Side-chain swaps in a nanobody against an ABM domain-containing protein

The target is an ABM domain-containing protein: MILEIRRYTLHPGQRETFIDFFEEVNRAALREAGMLVFGPMRDLDDPDKVHWFRAFESLEQRDAVKQAFYDGPVWAQEVEPLVMPLIAHFEASVVETTKGFEGFRETPDL

The starting nanobody, numbered sequentially along its chain: EVQLQASGGGFVQPGGSLRLSCAASGATPNFFYMGWFRQAPGKEREFVSAINILFEDLHYYADSVKGRFTISRDNSKNTVYLQMNSLRAEDTATYYCAWIPNRNFPTGPDYWGQGTQVTVSS

Co-folded model of the target and the binder:
Amino acid sequence: MILEIRRYTLHPGQRETFIDFFEEVNRAALREAGMLVFGPMRDLDDPDKVHWFRAFESLEQRDAVKQAFYDGPVWAQEVEPLVMPLIAHFEASVVETTKGFEGFRETPDL
Amino acid sequence: EVQLQASGGGFVQPGGSLRLSCAASGATPNFFYMGWFRQAPGKEREFVSAINILFEDLHYYADSVKGRFTISRDNSKNTVYLQMNSLRAEDTATYYCAWIPNRNFPTGPDYWGQGTQVTVSS
Repeated sequence: MILEIRRYTLHPGQRETFIDFFEEVNRAALREAGMLVFGPMRDLDDPDKVHWFRAFESLEQRDAVKQAFYDGPVWAQEVEPLVMPLIAHFEASVVETTKGFEGFRETPDL
Repeated sequence: EVQLQASGGGFVQPGGSLRLSCAASGATPNFFYMGWFRQAPGKEREFVSAINILFEDLHYYADSVKGRFTISRDNSKNTVYLQMNSLRAEDTATYYCAWIPNRNFPTGPDYWGQGTQVTVSS
């Protein structure tokens, strides 16, 4: 399994607004596109930072699903306008799970 | 105020390569993309390529340049590049760098810097 671990720094005062948009709009849009999504999660040290993950079966499936979503109308019309004004910086790590990883049972329905 | 400086144009033979650079200052939070447009003499300005200012793997190309041109960003986030390979005579134009508010590409001069000339001579 491939995980994409994403760490966003929001503009000052915007973290809870980003969380609200993620929970109301972004997570559902990503899931409808075929992504397994976990988060958002608050950083306990940085009040402007959030973490979230998405999972893919393979690097090939990751590339295909991401391209279809980000080329599509849901990203352009619904998600991008909500999140781009809020994000100051991001980092991502693409990782492969190990033999002992049990996975997620399901994405939370929030 | 947004200011854009395009550079790296020149003369090149068909099949050759050039790399354009765009340095930006005064970027606003409402602009999601940086990109390239071009205008040949007597023709309308046309879209070439754009890249998301935050997410580097979000990039777009005009059909006429797909597979030949590659857009990229400096980690400083202030500079965008256009690597142009397999150049053709029809790529001859003034290339303009632009700030693009969203995927609806701008048509007004307020989003354009000074252009750089690319000439592909046979």

All structures and binding effects described here are computed predictions, not measurements.

Q: What does L54I do in the binder's CDR2 loop?

A: It is predicted to boost binding and becomes the parent sequence. Leucine rests against target M84, I87, H89 and F90, while isoleucine keeps only M84 and I87. Binder F55 gains contact with target I87, so better seating of this neighbouring ring may explain the gain. It comes despite binder N52 losing its hydrogen bond to target E80 and binder D57 approaching the like-charged target E4.

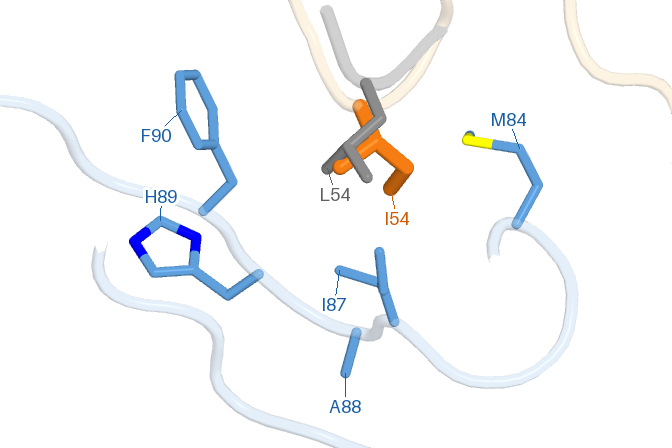
L54I, with the old side chain gray, the new one orange, and target M84, I87, H89 and F90 blue. Throughout, dashed lines are the polar contacts of just the one model drawn; a bond that most other predictions lack is treated as absent in the text.

Q: How does N52V/N102Y/R103W fare?

A: It scores far below the parent sequence, and the variant cannot be placed reliably on the target. Binder N52 and N102 only graze the surface, but R103 hydrogen-bonds to the backbone of target Y70 and contacts A76 and E80. Adjacent aromatic rings may crowd CDR3, though no single swap can be blamed.

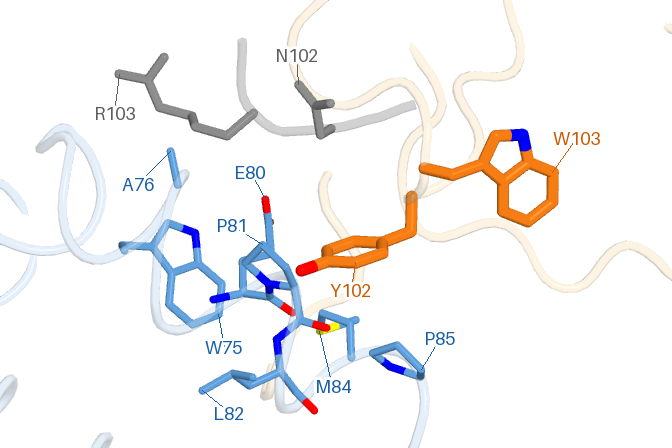
R103W and N102Y overlaid on the parent pose, near target W75, A76 and E80.

Q: What happens with F32P/P109A?

A: Predicted binding is greatly diminished, with no dependable pose. Binder F32 in CDR1 lies against target E80, P81 and M84, whereas binder P109 in CDR3 has no steady contact. Proline at 32 removes a broad ring and restricts the backbone, but either swap could be responsible.

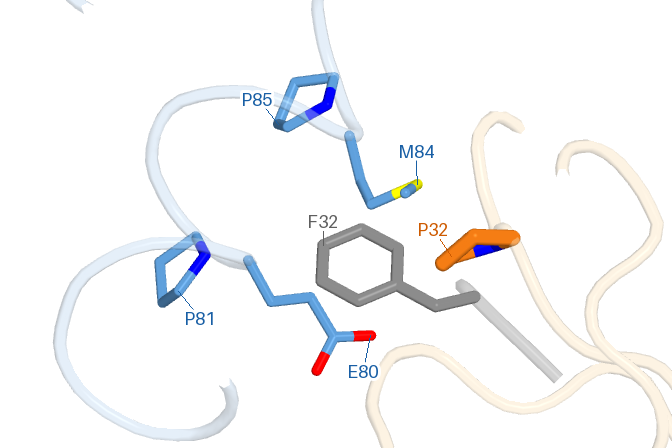
F32P beside target E80, P81, M84 and P85.

Q: What is the effect of F32Y/R103S?

A: The pair scores above the parent sequence and is carried forward. Binder Y32 keeps target M84 and trades E80 and P81 for P85. Binder S103 gives up arginine's contacts with target Y70 and A76, but retains the backbone hydrogen bond to E80 and adds one from its side chain. Binder Y60 also gains a hydrogen bond to target W75. A small hydroxyl donor plausibly suits the E80 carboxylate, although the swaps share the credit.

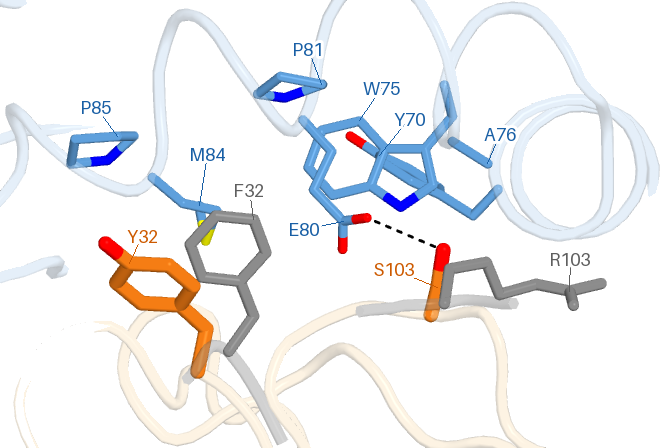
R103S and F32Y with target Y70, A76, E80, M84 and P85.

Q: And P109A on its own?

A: It scores far below the parent sequence. The pose becomes uncertain, and contacts do not explain why, since binder P109 has no steady target partner. Its rigid ring may help shape CDR3. The earlier F32P/P109A loss therefore cannot simply be assigned to F32P.

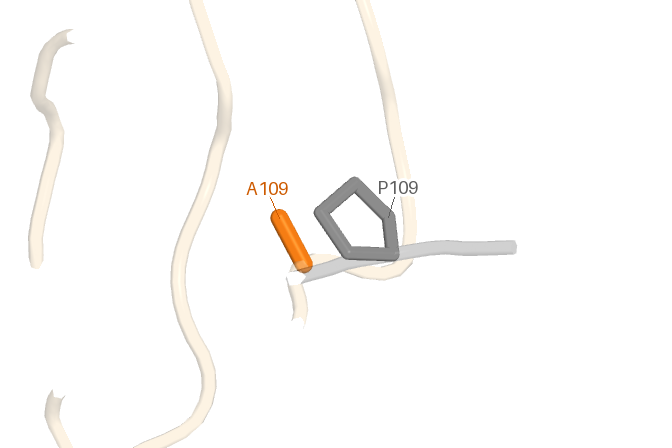
P109A overlaid on the parent pose, with no target residue close enough to draw.

Q: How does D57E/L58F/S103N compare?

A: This trial is predicted to diminish binding sharply and yields no trustworthy complex. In the parent sequence, D57 forms salt bridges with target R6 and K66, L58 nestles against target Y70 and W75, and S103 bonds to target E80. Each swap keeps the general chemistry but adds size, suggesting that fit matters at one or more of these sites.

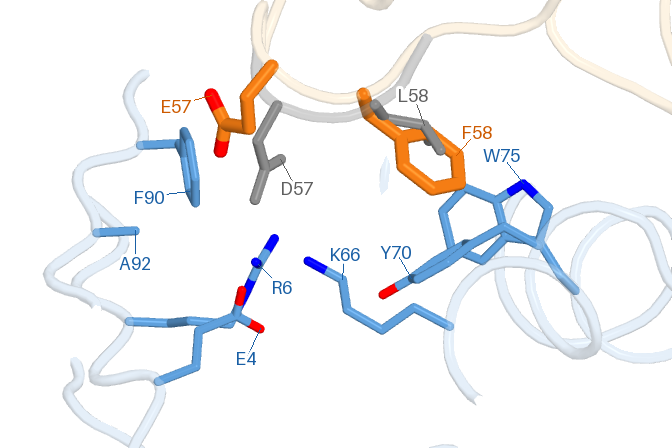
D57E and L58F overlaid on the parent pose, near target R6, K66, Y70 and W75.

Q: What does Y32L/Y33R do in CDR1?

A: It scores far below the parent sequence, leaving the binding mode unresolved. Binder Y32 covers target M84 and P85, and binder Y33 both leans on and hydrogen-bonds to target E80. Arginine could in principle pair with that glutamate, but its charge apparently does not make up for removing both rings.

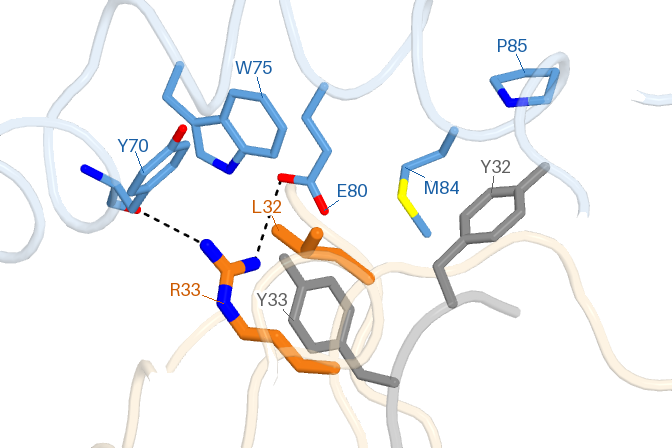
Y32L and Y33R with target E80, M84 and P85.

Q: What about Y33K/I54V/F55W?

A: Modelled binding is much diminished, and no reliable pose emerges. Binder F55 sits among target Y8, W75, M84, I87 and F90, a hydrophobic pocket that tryptophan may overfill. The other swaps shorten binder I54, which meets target I87, and remove the tyrosine bonded to target E80, so the causes cannot be separated.

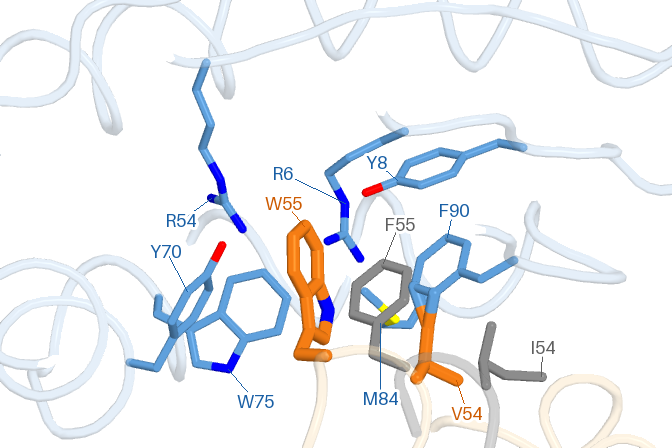
F55W and I54V with target Y8, W75, M84 and F90.

Q: What follows from E56D in CDR2?

A: The variant scores far below the parent sequence and has no well-defined placement. Binder E56 only brushes target F90, and aspartate keeps the charge on a shorter side chain. The contacts do not account for so large a loss.

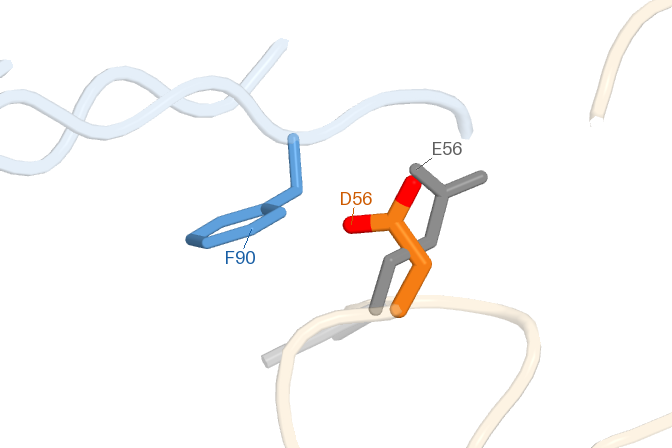
E56D overlaid on the parent pose, beside target F90.

Q: How does F55I/L58Y fare?

A: It is predicted to diminish binding. Binder I55 retains target W75, M84 and F90 but no longer reaches Y8 or I87. Binder Y58 keeps target Y70, exchanges W75 for Q67 and hydrogen-bonds to D71, while binder Y33 gains a hydrogen bond to target W75. The new polar contacts seem not to repay the less complete filling of the hydrophobic pocket.

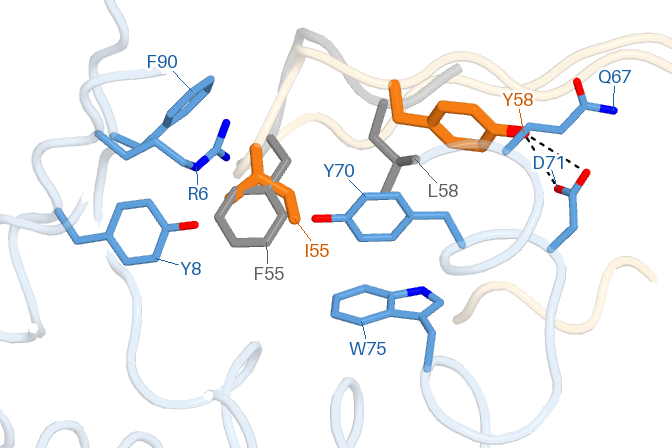
F55I and L58Y with target Y8, Q67, Y70, D71, W75 and F90.

Q: What happens with I54L/L58T?

A: The pair scores far below the parent sequence, and its new contacts cannot be trusted. Binder I54, which touches target I87, reverts to the leucine that scored lower earlier. Threonine at 58 offers target Y70 and W75 less hydrophobic surface than leucine does. Both swaps may contribute.

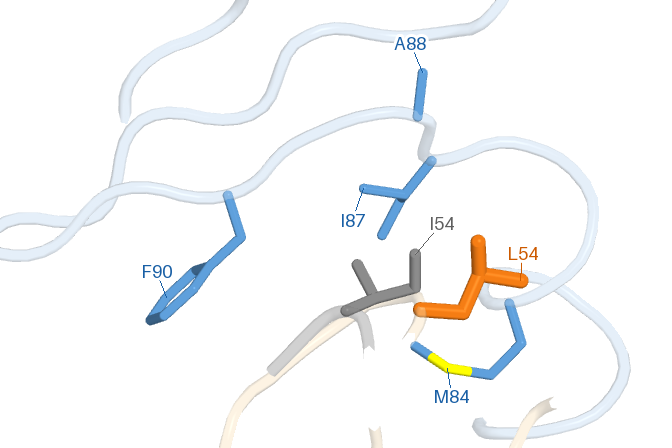
I54L overlaid on the parent pose, near target M84, I87 and F90.

Q: What is the effect of Y33D/E56D/S103R?

A: Binding is predicted to diminish steeply, with no settled pose. Binder Y33 and S103 both hydrogen-bond to target E80. Aspartate at 33 would bring a like charge near that glutamate, and arginine at 103 removes the serine hydroxyl. However, E56D alone already causes a large loss in this parent sequence.

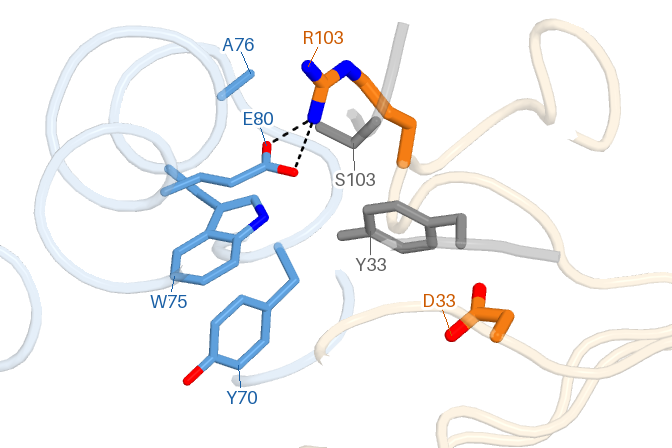
S103R and Y33D with target Y70, W75, A76 and E80.

Q: How does Y32L/L58I/S103T compare?

A: It scores far below the parent sequence. Binder L32 contacts target E80 and M84 but loses P85, while binder I58 still meets target Y70 and W75. Binder T103 only skims the surface, losing serine's hydrogen bonds to target E80. Packing also disappears between binder Y33 and target E80, and between binder I54 and target I87. Threonine's extra methyl may disturb the bonding geometry, though this trial does not isolate it.

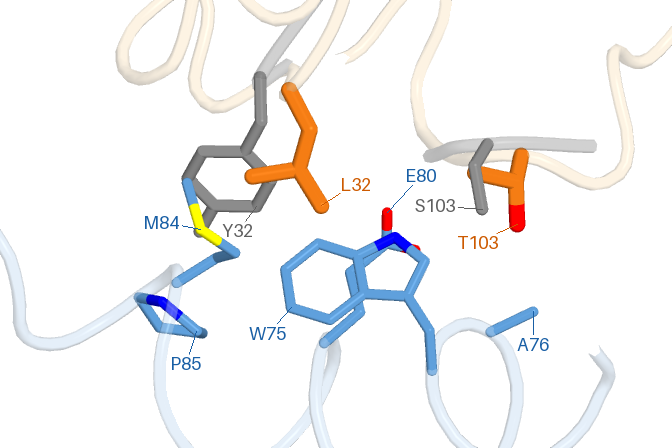
S103T and Y32L with target A76, E80, M84 and P85.

Q: What about Y32V/N52G?

A: These swaps greatly diminish predicted binding and leave the complex uncertain. Valine has much less reach than the binder tyrosine lying over target M84 and P85. Binder N52 has only marginal contact with target M84, but glycine there could loosen CDR2.

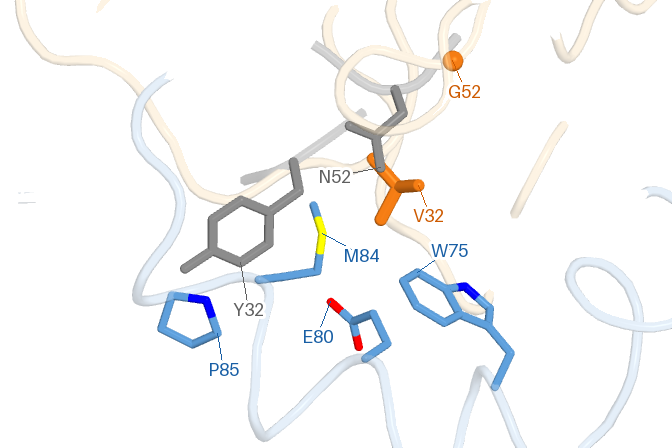
Y32V and N52G with target W75, E80, M84 and P85.

Q: What does I53V do?

A: It scores about level with the parent sequence and is not kept. Neither residue at this CDR2 position makes steady contact with the target, which may be why trimming a methyl group matters little.

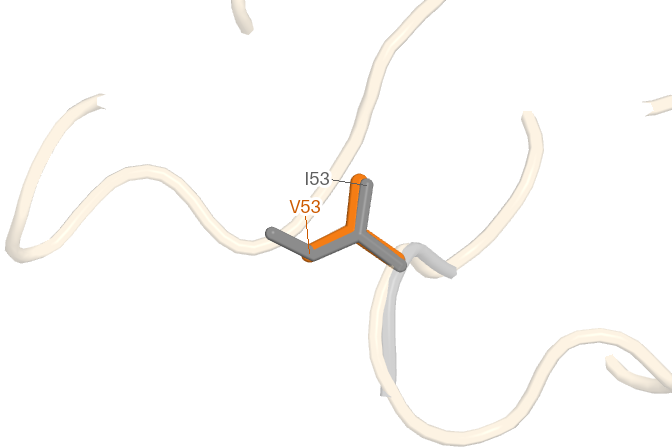
I53V, with no target residue close enough to draw.

Q: What follows from E56D/P106G/D110N?

A: The combination is predicted to boost binding and becomes the parent sequence. Binder D56, like E56, only grazes target F90, and CDR3 positions 106 and 110 have no steady target contact before or after. Contacts thus leave the gain unexplained. Since E56D alone scores far lower, one or both CDR3 swaps appear to compensate, perhaps through altered loop flexibility or the removal of a negative charge.

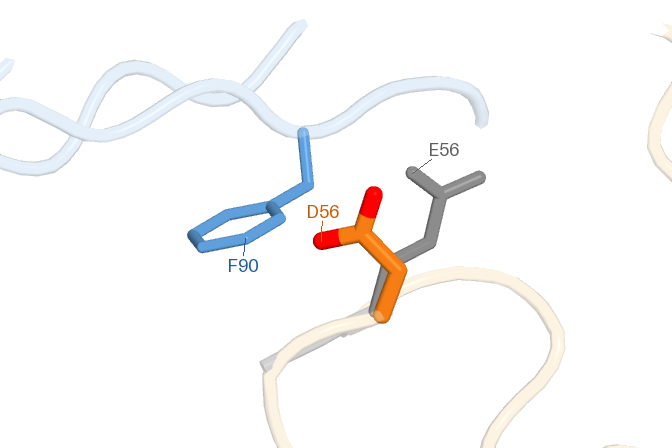
E56D beside target F90.

Q: How does N52L/N102R fare?

A: It scores far below the parent sequence, with no credible placement. Binder N52 lightly touches target M84, and binder N102 does the same with target E80. Such slight contacts do not explain the loss, though these small polar residues may support their loops in ways larger ones cannot.

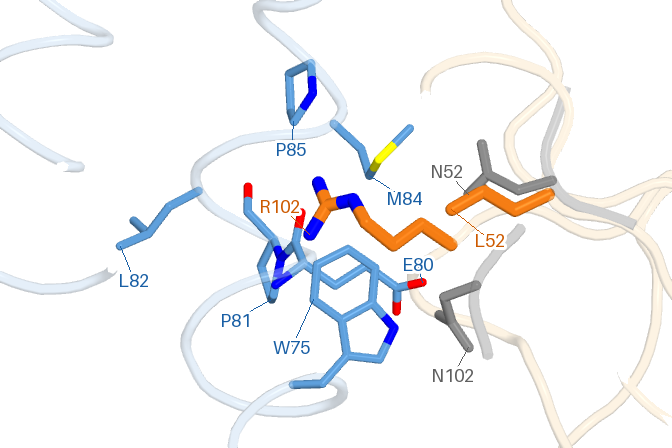
N102R and N52L overlaid on the parent pose, near target E80, P81 and M84.

Q: What happens with N52V/F55Y?

A: Predicted binding is sharply diminished, and the pose is unreliable. Tyrosine adds a hydroxyl to the binder ring enclosed by target Y8, W75, M84, I87 and F90, where burying a polar group could be costly. Yet every variant that replaces binder N52 also scores far lower, so F55Y may not be the cause.

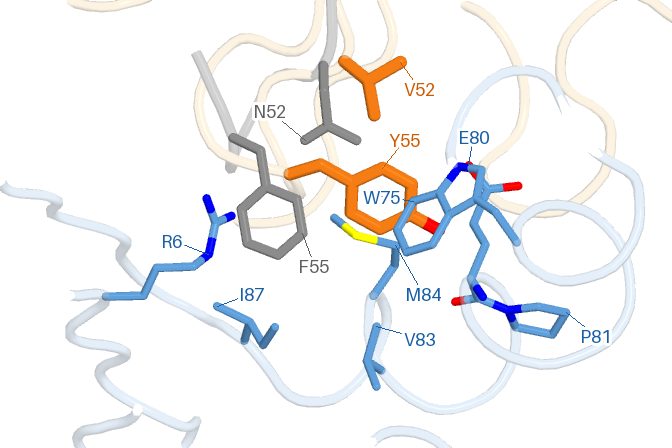
F55Y and N52V overlaid on the parent pose, near target W75, M84 and I87.

The best design carries F32Y/L54I/E56D/R103S/P106G/D110N, scores far above the start and has a confidently predicted interface: EVQLQASGGGFVQPGGSLRLSCAASGATPNFYYMGWFRQAPGKEREFVSAINIIFDDLHYYADSVKGRFTISRDNSKNTVYLQMNSLRAEDTATYYCAWIPNSNFGTGPNYWGQGTQVTVSS

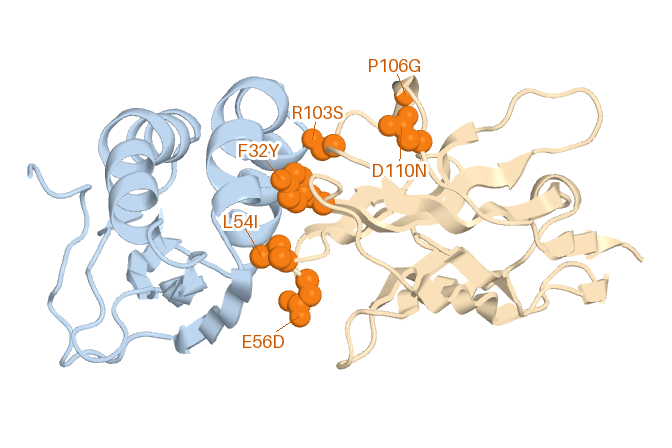
The final complex, with the target pale blue, the binder pale orange and side chains that differ from the start as orange spheres.

Against this target, the predictions favor a closely fitted hydrophobic centre in CDR2. That means phenylalanine at binder 55 for the pocket of target Y8, W75, M84, I87 and F90, isoleucine at 54 against target M84 and I87, and leucine at 58 against target Y70 and W75. Binder Y32 extends the packing over target M84 and P85.

Around that centre, they favor well-placed polar groups. Binder Y33 and S103 offer hydroxyls to target E80, binder D57 pairs with target R6 and K66, and framework Y60 hydrogen-bonds to target W75 and the Y70 backbone.

They disfavor P109A, and E56D without its accompanying CDR3 swaps. With less certainty, because the evidence comes from combined swaps, they also argue against replacing binder N52, resizing F55 or L58, removing the ring at 32, putting a charge at 33, or adding bulk at 102 and 103.